The target is a DUF1415 domain-containing protein from Saprospirales; the chain shown may be one domain of it.

Target sequence: MNAQDYIAHTRRWLEQIVIGLNFCPFAAKPYRLGQVRIQVSEATTTEGLSADLIAEGEYLISRPWKEVETTLLIHPHVLSNFFDYNGYLREVEALIIEENWEGVLQVASFHPDYQFGGEAPDAVSNYTNRSPYPMLHLIREERLEAALEHYEAPEDIPNRNIARLEAMGRTGILDLLHQIKSKSKT

Starting binder, a 66-residue minibinder: RSLRERFRRALRQAINLLRYFRARRRDRDGEDDEDDFRYSPDFIIFRVLLRRAVRLLRRYLRERRR

Modelled complex:
């Protein structure tokens, strides 16, 4: 599978799940305007992934937000185990501090086997963060803050997402996720 | 919206998200670890709202002195 396949599946996930089910209400506009950068890390080690994360963070900061509002860094060849991935996020936090990104960038987590603390592995609520591949979402704090200023009741987003997933049921969301990786017509 | 209203709004939103995180953890025996949520989009929203509330409060207090 090449980088374009990972990117194509991720675009379908964004369109059909993240935006289509309104899991992130701030995603539709930047996606429609071509402002979401999607990159693939070829790293096979966490050291390599961290180097790619630093490069993508520097790139994001160097560009106007109207050109690149946010970046998804797909890493299909490292941290396939969710608990290793979740442990690595402590390194991401340290990296944010070391690179002086505090108040500038945030990194959100997405993983095929994502599991929220306090949830069973098969809880449907985990699916808000179950992406087709492991990835790191680089977010500009200033852009998220601006979006939040004009959005009514952002504190209700998690419960609305859970309610949507509960209404669909596990079979419903699994069918969508399987279709995203299908080579059939979209 | 005035600075005071914007501060109260941001603070209320942050507090409501914190209550959400507490509600999700209460059935997890022996694992009351905030790190489980630190990198979720919901926690990032909470962090940004809290930072915003602090900024608005600082600005409000400066403007009151004048």
């Amino acid at each position: 599978m090449n980088a374009q396949d990972y990117i194509a599946h991720t675009r379908r996930w964004l369109e059909q799940i993240v935006i289509g089910l309104n899991f992130c209400p701030f995603a539709a506009k930047p996606y429609r305007l071509g402002q979401v950068r999607i990159q693939v890390s070829e790293a096979t080690t966490t050291e390599g992934l961290s180097a790619d994360l630093i490069a993508e963070g520097e790139y994001l900061i160097s560009r106007p937000w109207k050109e690149v509002e946010t970046t998804l860094l797909i890493h299909p060849h490292v941290l396939s185990n969710f608990f290793d991935y979740n442990g690595y996020l402590r390194e991401v936090e340290a990296l944010i501090i070391e690179e002086n990104w505090e108040g500038v960038l945030q990194v959100a987590s997405f993983h095929p086997d994502y599991q929220f603390g306090g949830e069973a592995p098969d809880a449907v609520s985990n699916y808000t963060n179950r992406s087709p591949y492991p990835m790191l979402h680089l977010i500009r704090e200033e852009r998220l803050e601006a979006a939040l200023e004009h959005y009514e009741a952002p504190e209700d987003i998690p419960n609305r997402n859970i309610a949507r997933l509960e209404a669909m049921g596990r079979t419903g969301i699994l069918d969508l996720l399987h279709q995203i990786k299908s080579k059939s017509k979209t | 919206r005035s600075l005071r209203e914007r501060f109260r709004r941001a603070l209320r939103q942050a507090i409501n998200l914190l209550r959400y995180f507490r509600a999700r953890r209460r059935d997890r025996d022996g694992e009351d670890d905030e790190d489980d949520f630190r990198y979720s989009p919901d926690f990032i929203i909470f962090r940004v709202l809290l930072r915003r509330a602090v900024r608005l409060l600082r600005r409000y207090l400066r403007e009151r002195r004048r």

The site combines a strand (target Gln106 to Ser109), a loop (Phe116 to Pro121) and helices that mix oily side chains, such as Leu89 and Leu148, with many glutamates. All structures and binding effects here come from computation, not experiment. Each variant is compared with the reference, the best design so far, and swaps always change binder residues.

What happens with Phe37→Leu and Asp42→Glu? The ranking hardly moves, and neither swap is kept. In the binder's second helix, Leu37 loses phenylalanine's contact with target Phe116; in the third, Glu42 rests on target Pro158 as aspartate did. Elsewhere, binder Asp36 gains a hydrogen bond to target Asn86 and binder Tyr39 loses one to target Ser109, changes that may offset each other.

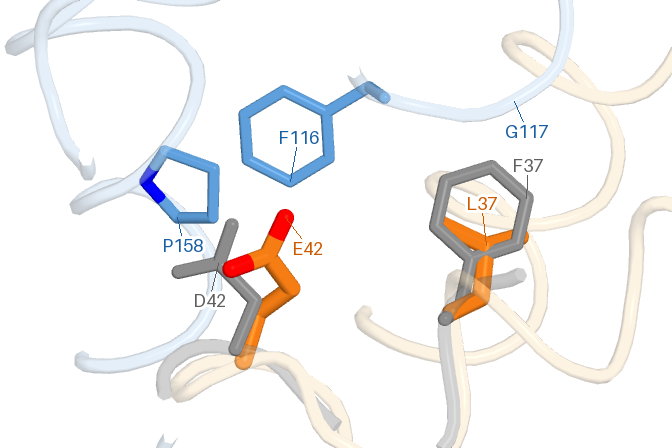
Phe37→Leu and Asp42→Glu near target Phe116, Gly117 and Pro158, with old side chains gray, new ones orange and target residues blue. These views use one predicted model apiece and draw its polar contacts as dashes; the description keeps to bonds found in a majority of the models.

How does Tyr39→Val fare, in the loop before the third helix? It ranks about level, so tyrosine stays. Valine still touches target Leu89 and keeps a backbone hydrogen bond to target Ser109, but gives up the Glu93 contact and hydrogen bonds to the Leu89 and Ser109 backbones. These losses apparently cost little.

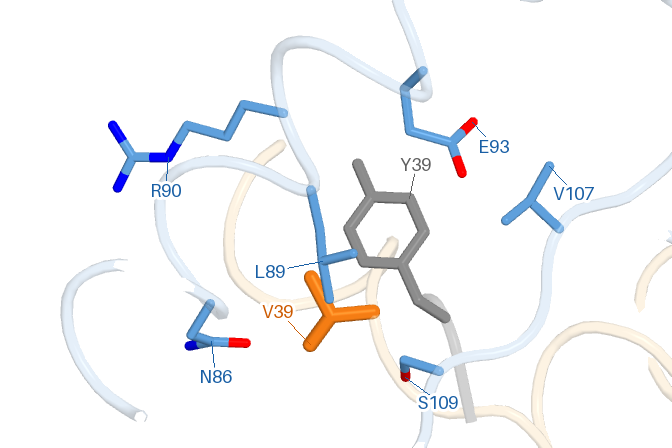
Tyr39→Val with target Leu89, Glu93 and Ser109.

What about Arg47→Thr and Val48→His, in the third helix? The variant ranks worse and is dropped. Arg47 hydrogen-bonds to target Gln106, while Val48 nestles among target Glu141, Leu144, Glu145 and Leu148. A bulkier, polar histidine may fit poorly there, but the variant cannot be placed reliably, leaving the cause uncertain.

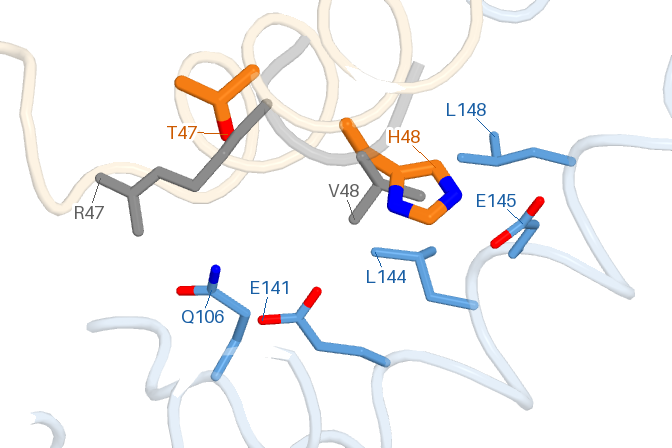
Arg47→Thr and Val48→His with target Gln106, Leu144 and Leu148.

Where do Asp33→Ala and Tyr39→Leu lead? They are predicted to strengthen binding, and the variant becomes the reference. Position 33, in the second helix, has no lasting target contact either way. Leu39 loses tyrosine's hydrogen bond to target Leu89, but keeps the backbone bonds to Ser109 and adds Val92 to its contacts with Leu89 and Glu93. Better hydrophobic fit may help, though neither swap is isolated.

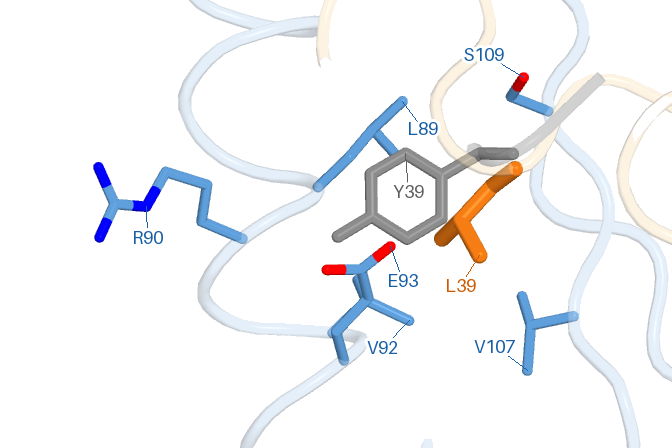
Tyr39→Leu with target Leu89, Val92, Glu93 and Ser109.

What comes of Ile44→Val and Arg47→Phe? Predicted binding weakens, so the reference stands. Valine keeps isoleucine's contacts with target Gln106 and Ala108, but Phe47 only grazes Gln106 and cannot make arginine's hydrogen bond. Losing that polar partner is a plausible cause, as is the smaller side chain at 44.

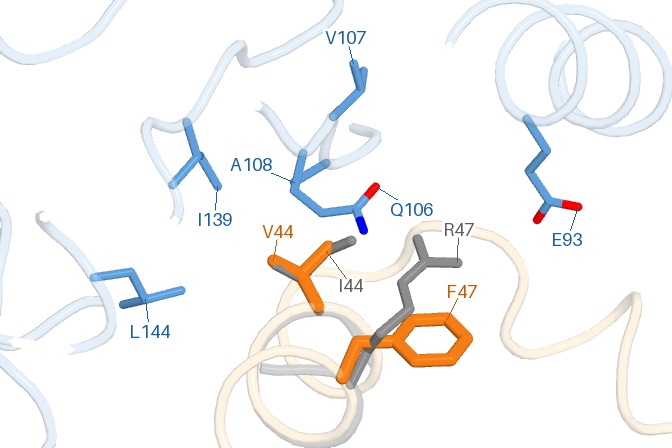
Ile44→Val and Arg47→Phe with target Gln106 and Ala108.

What does Arg9→Tyr do in the first helix? It ranks worse and is discarded. Arginine hydrogen-bonds to the backbones of target Glu149 and Tyr151, a job suited to its long reach and several donors. Tyrosine probably cannot substitute, although no dependable structure emerges to show this.

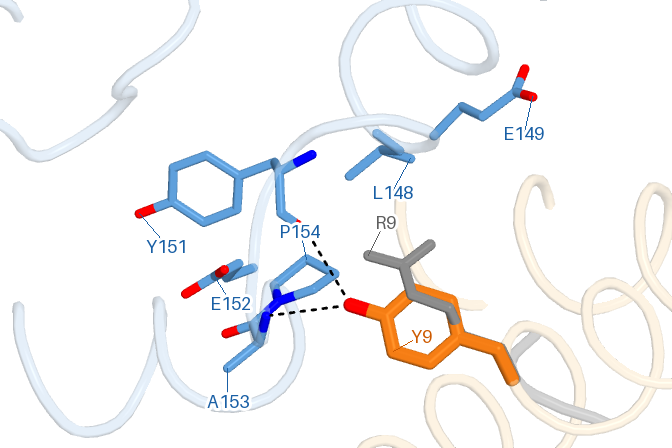
Arg9→Tyr with target Glu149 and Tyr151.

How do Gln13→Lys, Asn16→Ala and Arg38→Met work together? The trio is predicted to weaken binding and is left behind. In the first helix, Ala16 still touches target Glu155, while Lys13 leaves it and bonds to the backbones of target Leu148, Glu149 and Tyr151. Binder Arg9 loses its Tyr151 bond, perhaps through competition, but pairs with target Glu152. In the loop, Met38 trades arginine's salt bridge to target Glu93 for contact with Asn86. The new bonds seem not to repay the losses.

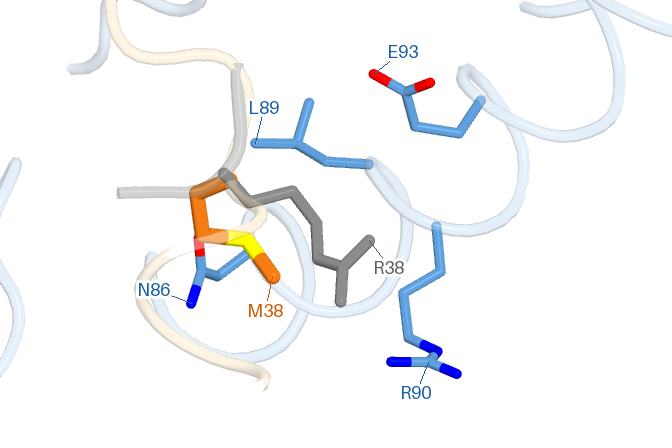
Arg38→Met with target Asn86, Leu89, Arg90 and Glu93.

What follows from Leu39→Phe and Pro41→Phe? This variant ranks better and takes over as the reference. Phe39 has the same partners as leucine. At the start of the third helix, Pro41 touches target Phe110 and Asn129, whereas Phe41 reaches target Cys24, Phe26, Ile139 and Leu144. Covering this hydrophobic cluster with a ring is the likelier explanation, though the swaps come together.

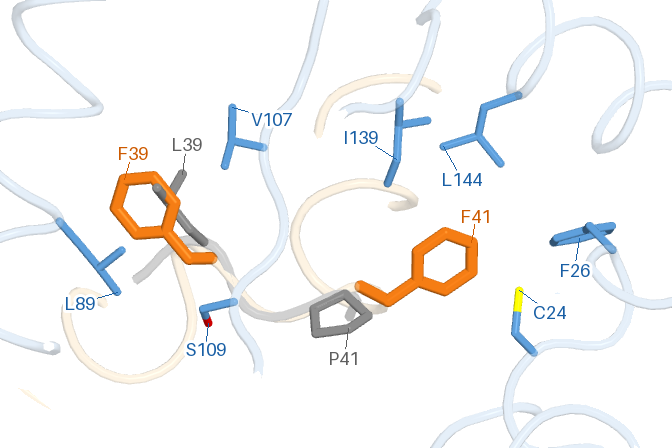
Leu39→Phe and Pro41→Phe with target Cys24, Phe26, Leu89, Ile139 and Leu144.

And Arg25→Ala with Ile45→Met? Predicted binding strengthens, and both are carried forward. Position 25, in the first helix, makes no persistent target contact before or after. In the third helix, Met45 keeps isoleucine's contact with target Leu148 and extends to Ile157. Its flexible, oily chain may fill that space better, but a contribution from Ala25 cannot be excluded.

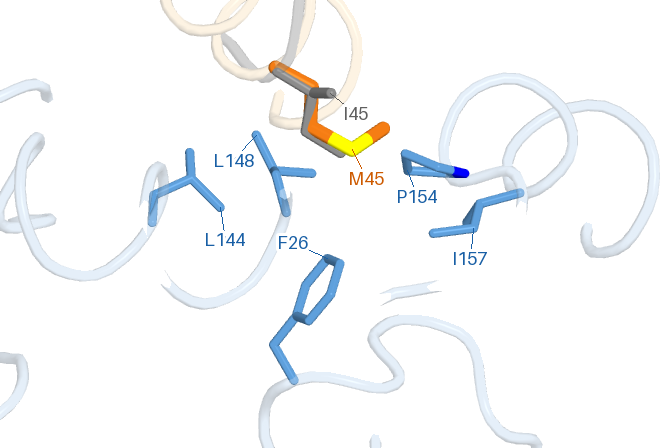
Ile45→Met with target Leu148 and Ile157.

What is the effect of Tyr20→Ser and Met45→Trp? The variant ranks far worse and is rejected. In the first helix, Tyr20 lies across target Pro158, Asn159 and Ile162; little Ser20 merely brushes Glu155 and Asn159. Trp45 adds contacts with target Phe26 and Leu144, yet binder Leu17 leaves target Pro158 and binder Arg24 loses its salt bridge to target Glu119. The missing ring, tryptophan's bulk or both may unseat the first helix.

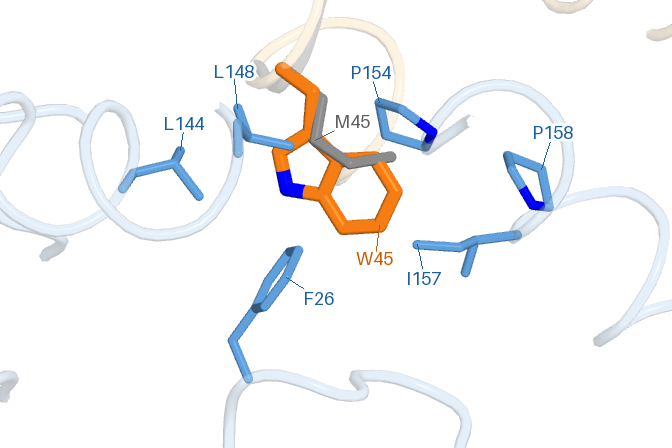
Met45→Trp with target Phe26, Leu144, Leu148 and Ile157.

How about Phe39→Leu and Arg47→His? The pair is predicted to weaken binding, leaving the reference unchanged. Leu39 touches target Leu89, Val92 and Glu93 and preserves the Ser109 bonds, while His47 loses arginine's bond to target Gln106 and finds no stable partner. Since leucine served in an earlier reference, suspicion falls more on position 47, without proof.

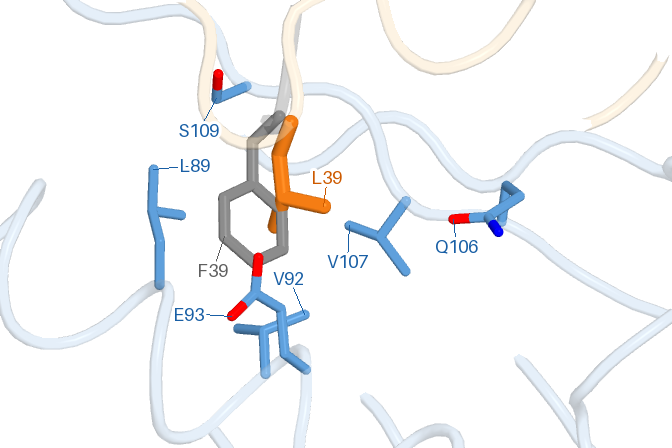
Phe39→Leu with target Leu89, Val92, Glu93 and Ser109.

What results from Gln13→Asn, Arg38→Met and Phe41→Ile? The ranking falls steeply, and none is retained. The shorter Asn13 keeps target Pro154 but loses Glu155. Met38 touches target Glu93 without a salt bridge. Ile41 leaves target Cys24 and Phe26 and only skims Ile139 and Leu144. Uncovering that cluster probably matters, though the three effects cannot be separated.

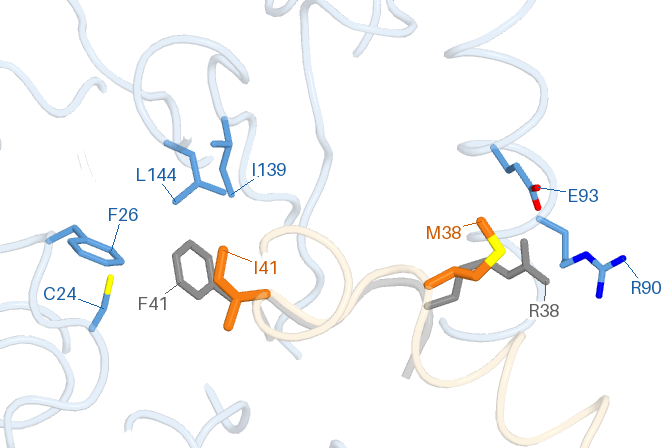
Phe41→Ile and Arg38→Met with target Cys24, Phe26, Glu93, Ile139 and Leu144.

What do Tyr20→Phe, Phe39→His and Arg52→Phe bring? Predicted binding is essentially unchanged, and the reference holds. Phe20 keeps tyrosine's partners. His39 adds hydrogen bonds to target Glu93 and the Leu89 and Val107 backbones. In the third helix, Phe52 still lies against target Glu145 and Glu149, but without arginine's salt bridges. Polar gains and losses may cancel.

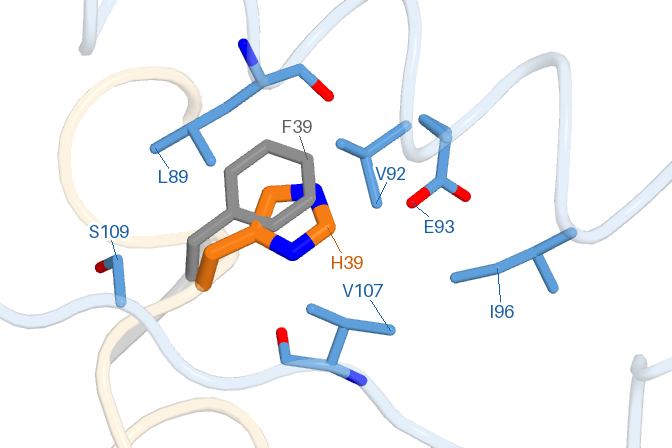
Phe39→His with target Leu89, Glu93, Val107 and Ser109.

How do Tyr20→Phe and Arg52→Phe perform alongside Phe37→Asn? This combination ranks better and becomes the reference. Phe20 and Phe52 make the same contacts as in the previous variant. Asn37 stays against target Phe116 and adds a hydrogen bond to the backbone of Gly117, a natural partner for a small amide. That may explain the gain, but this variant also retains Phe39, so Asn37 cannot take sole credit.

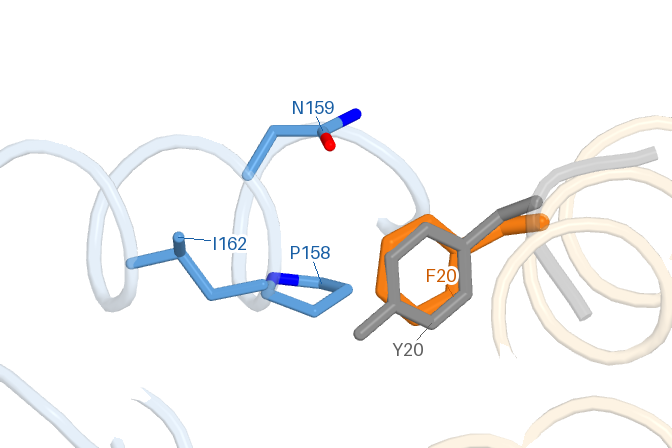
Tyr20→Phe with target Pro158, Asn159 and Ile162.

What does Asp27→Lys change, in the loop after the first helix? It is predicted to strengthen binding and is kept. Aspartate scarcely reaches target Gly118, whereas lysine lies against target Glu119 and forms a salt bridge with it. This lone swap suggests that a long, positive side chain suits the acidic loop better than a short, negative one.

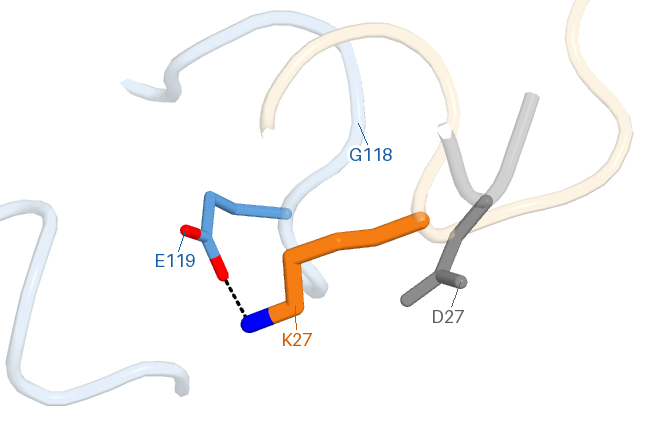
Asp27→Lys with target Gly118 and Glu119.

That variant is the best overall, ranking far better than the start, with a confidently predicted interface. It carries Tyr20→Phe, Arg25→Ala, Asp27→Lys, Asp33→Ala, Phe37→Asn, Tyr39→Phe, Pro41→Phe, Ile45→Met and Arg52→Phe.

Final sequence: RSLRERFRRALRQAINLLRFFRARARKRDGEDAEDDNRFSFDFIMFRVLLRFAVRLLRRYLRERRR

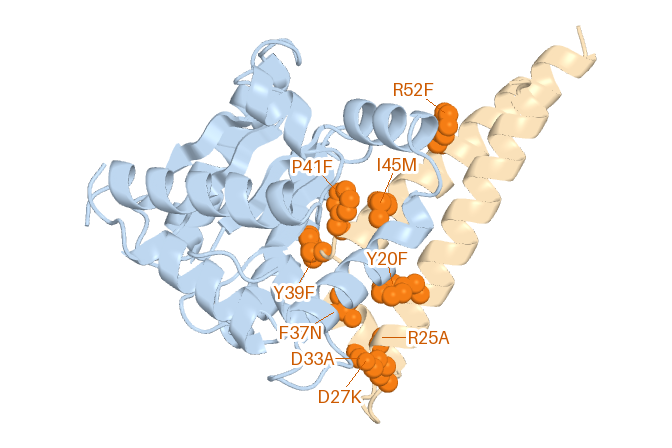
The whole final complex, with the target pale blue, the binder pale orange and side chains that differ from the start as orange spheres.

What does this target want from a binder? The predictions favor a well-fitted hydrophobic center: an aromatic ring at binder position 41 against target Cys24, Phe26, Ile139 and Leu144, methionine at 45 and compact valine at 48 by target Leu148, and a ring at 20 over target Pro158. Position 39 tolerates several side chains while its backbone bonds to target Ser109.

Around that center, they favor hydrogen-bond donors and positive charges: binder Arg9 for the backbones of target Glu149 and Tyr151, Asn37 for Gly117, Arg47 for Gln106, Lys27 for Glu119 and Arg38 for Glu93. Not every salt bridge appears essential, as binder Phe52 shows.

They argue against tyrosine at 9 and, less firmly because those swaps came in groups, against shrinking 20 or 41, enlarging 45 or 48, and replacing Gln13, Arg38 or Arg47.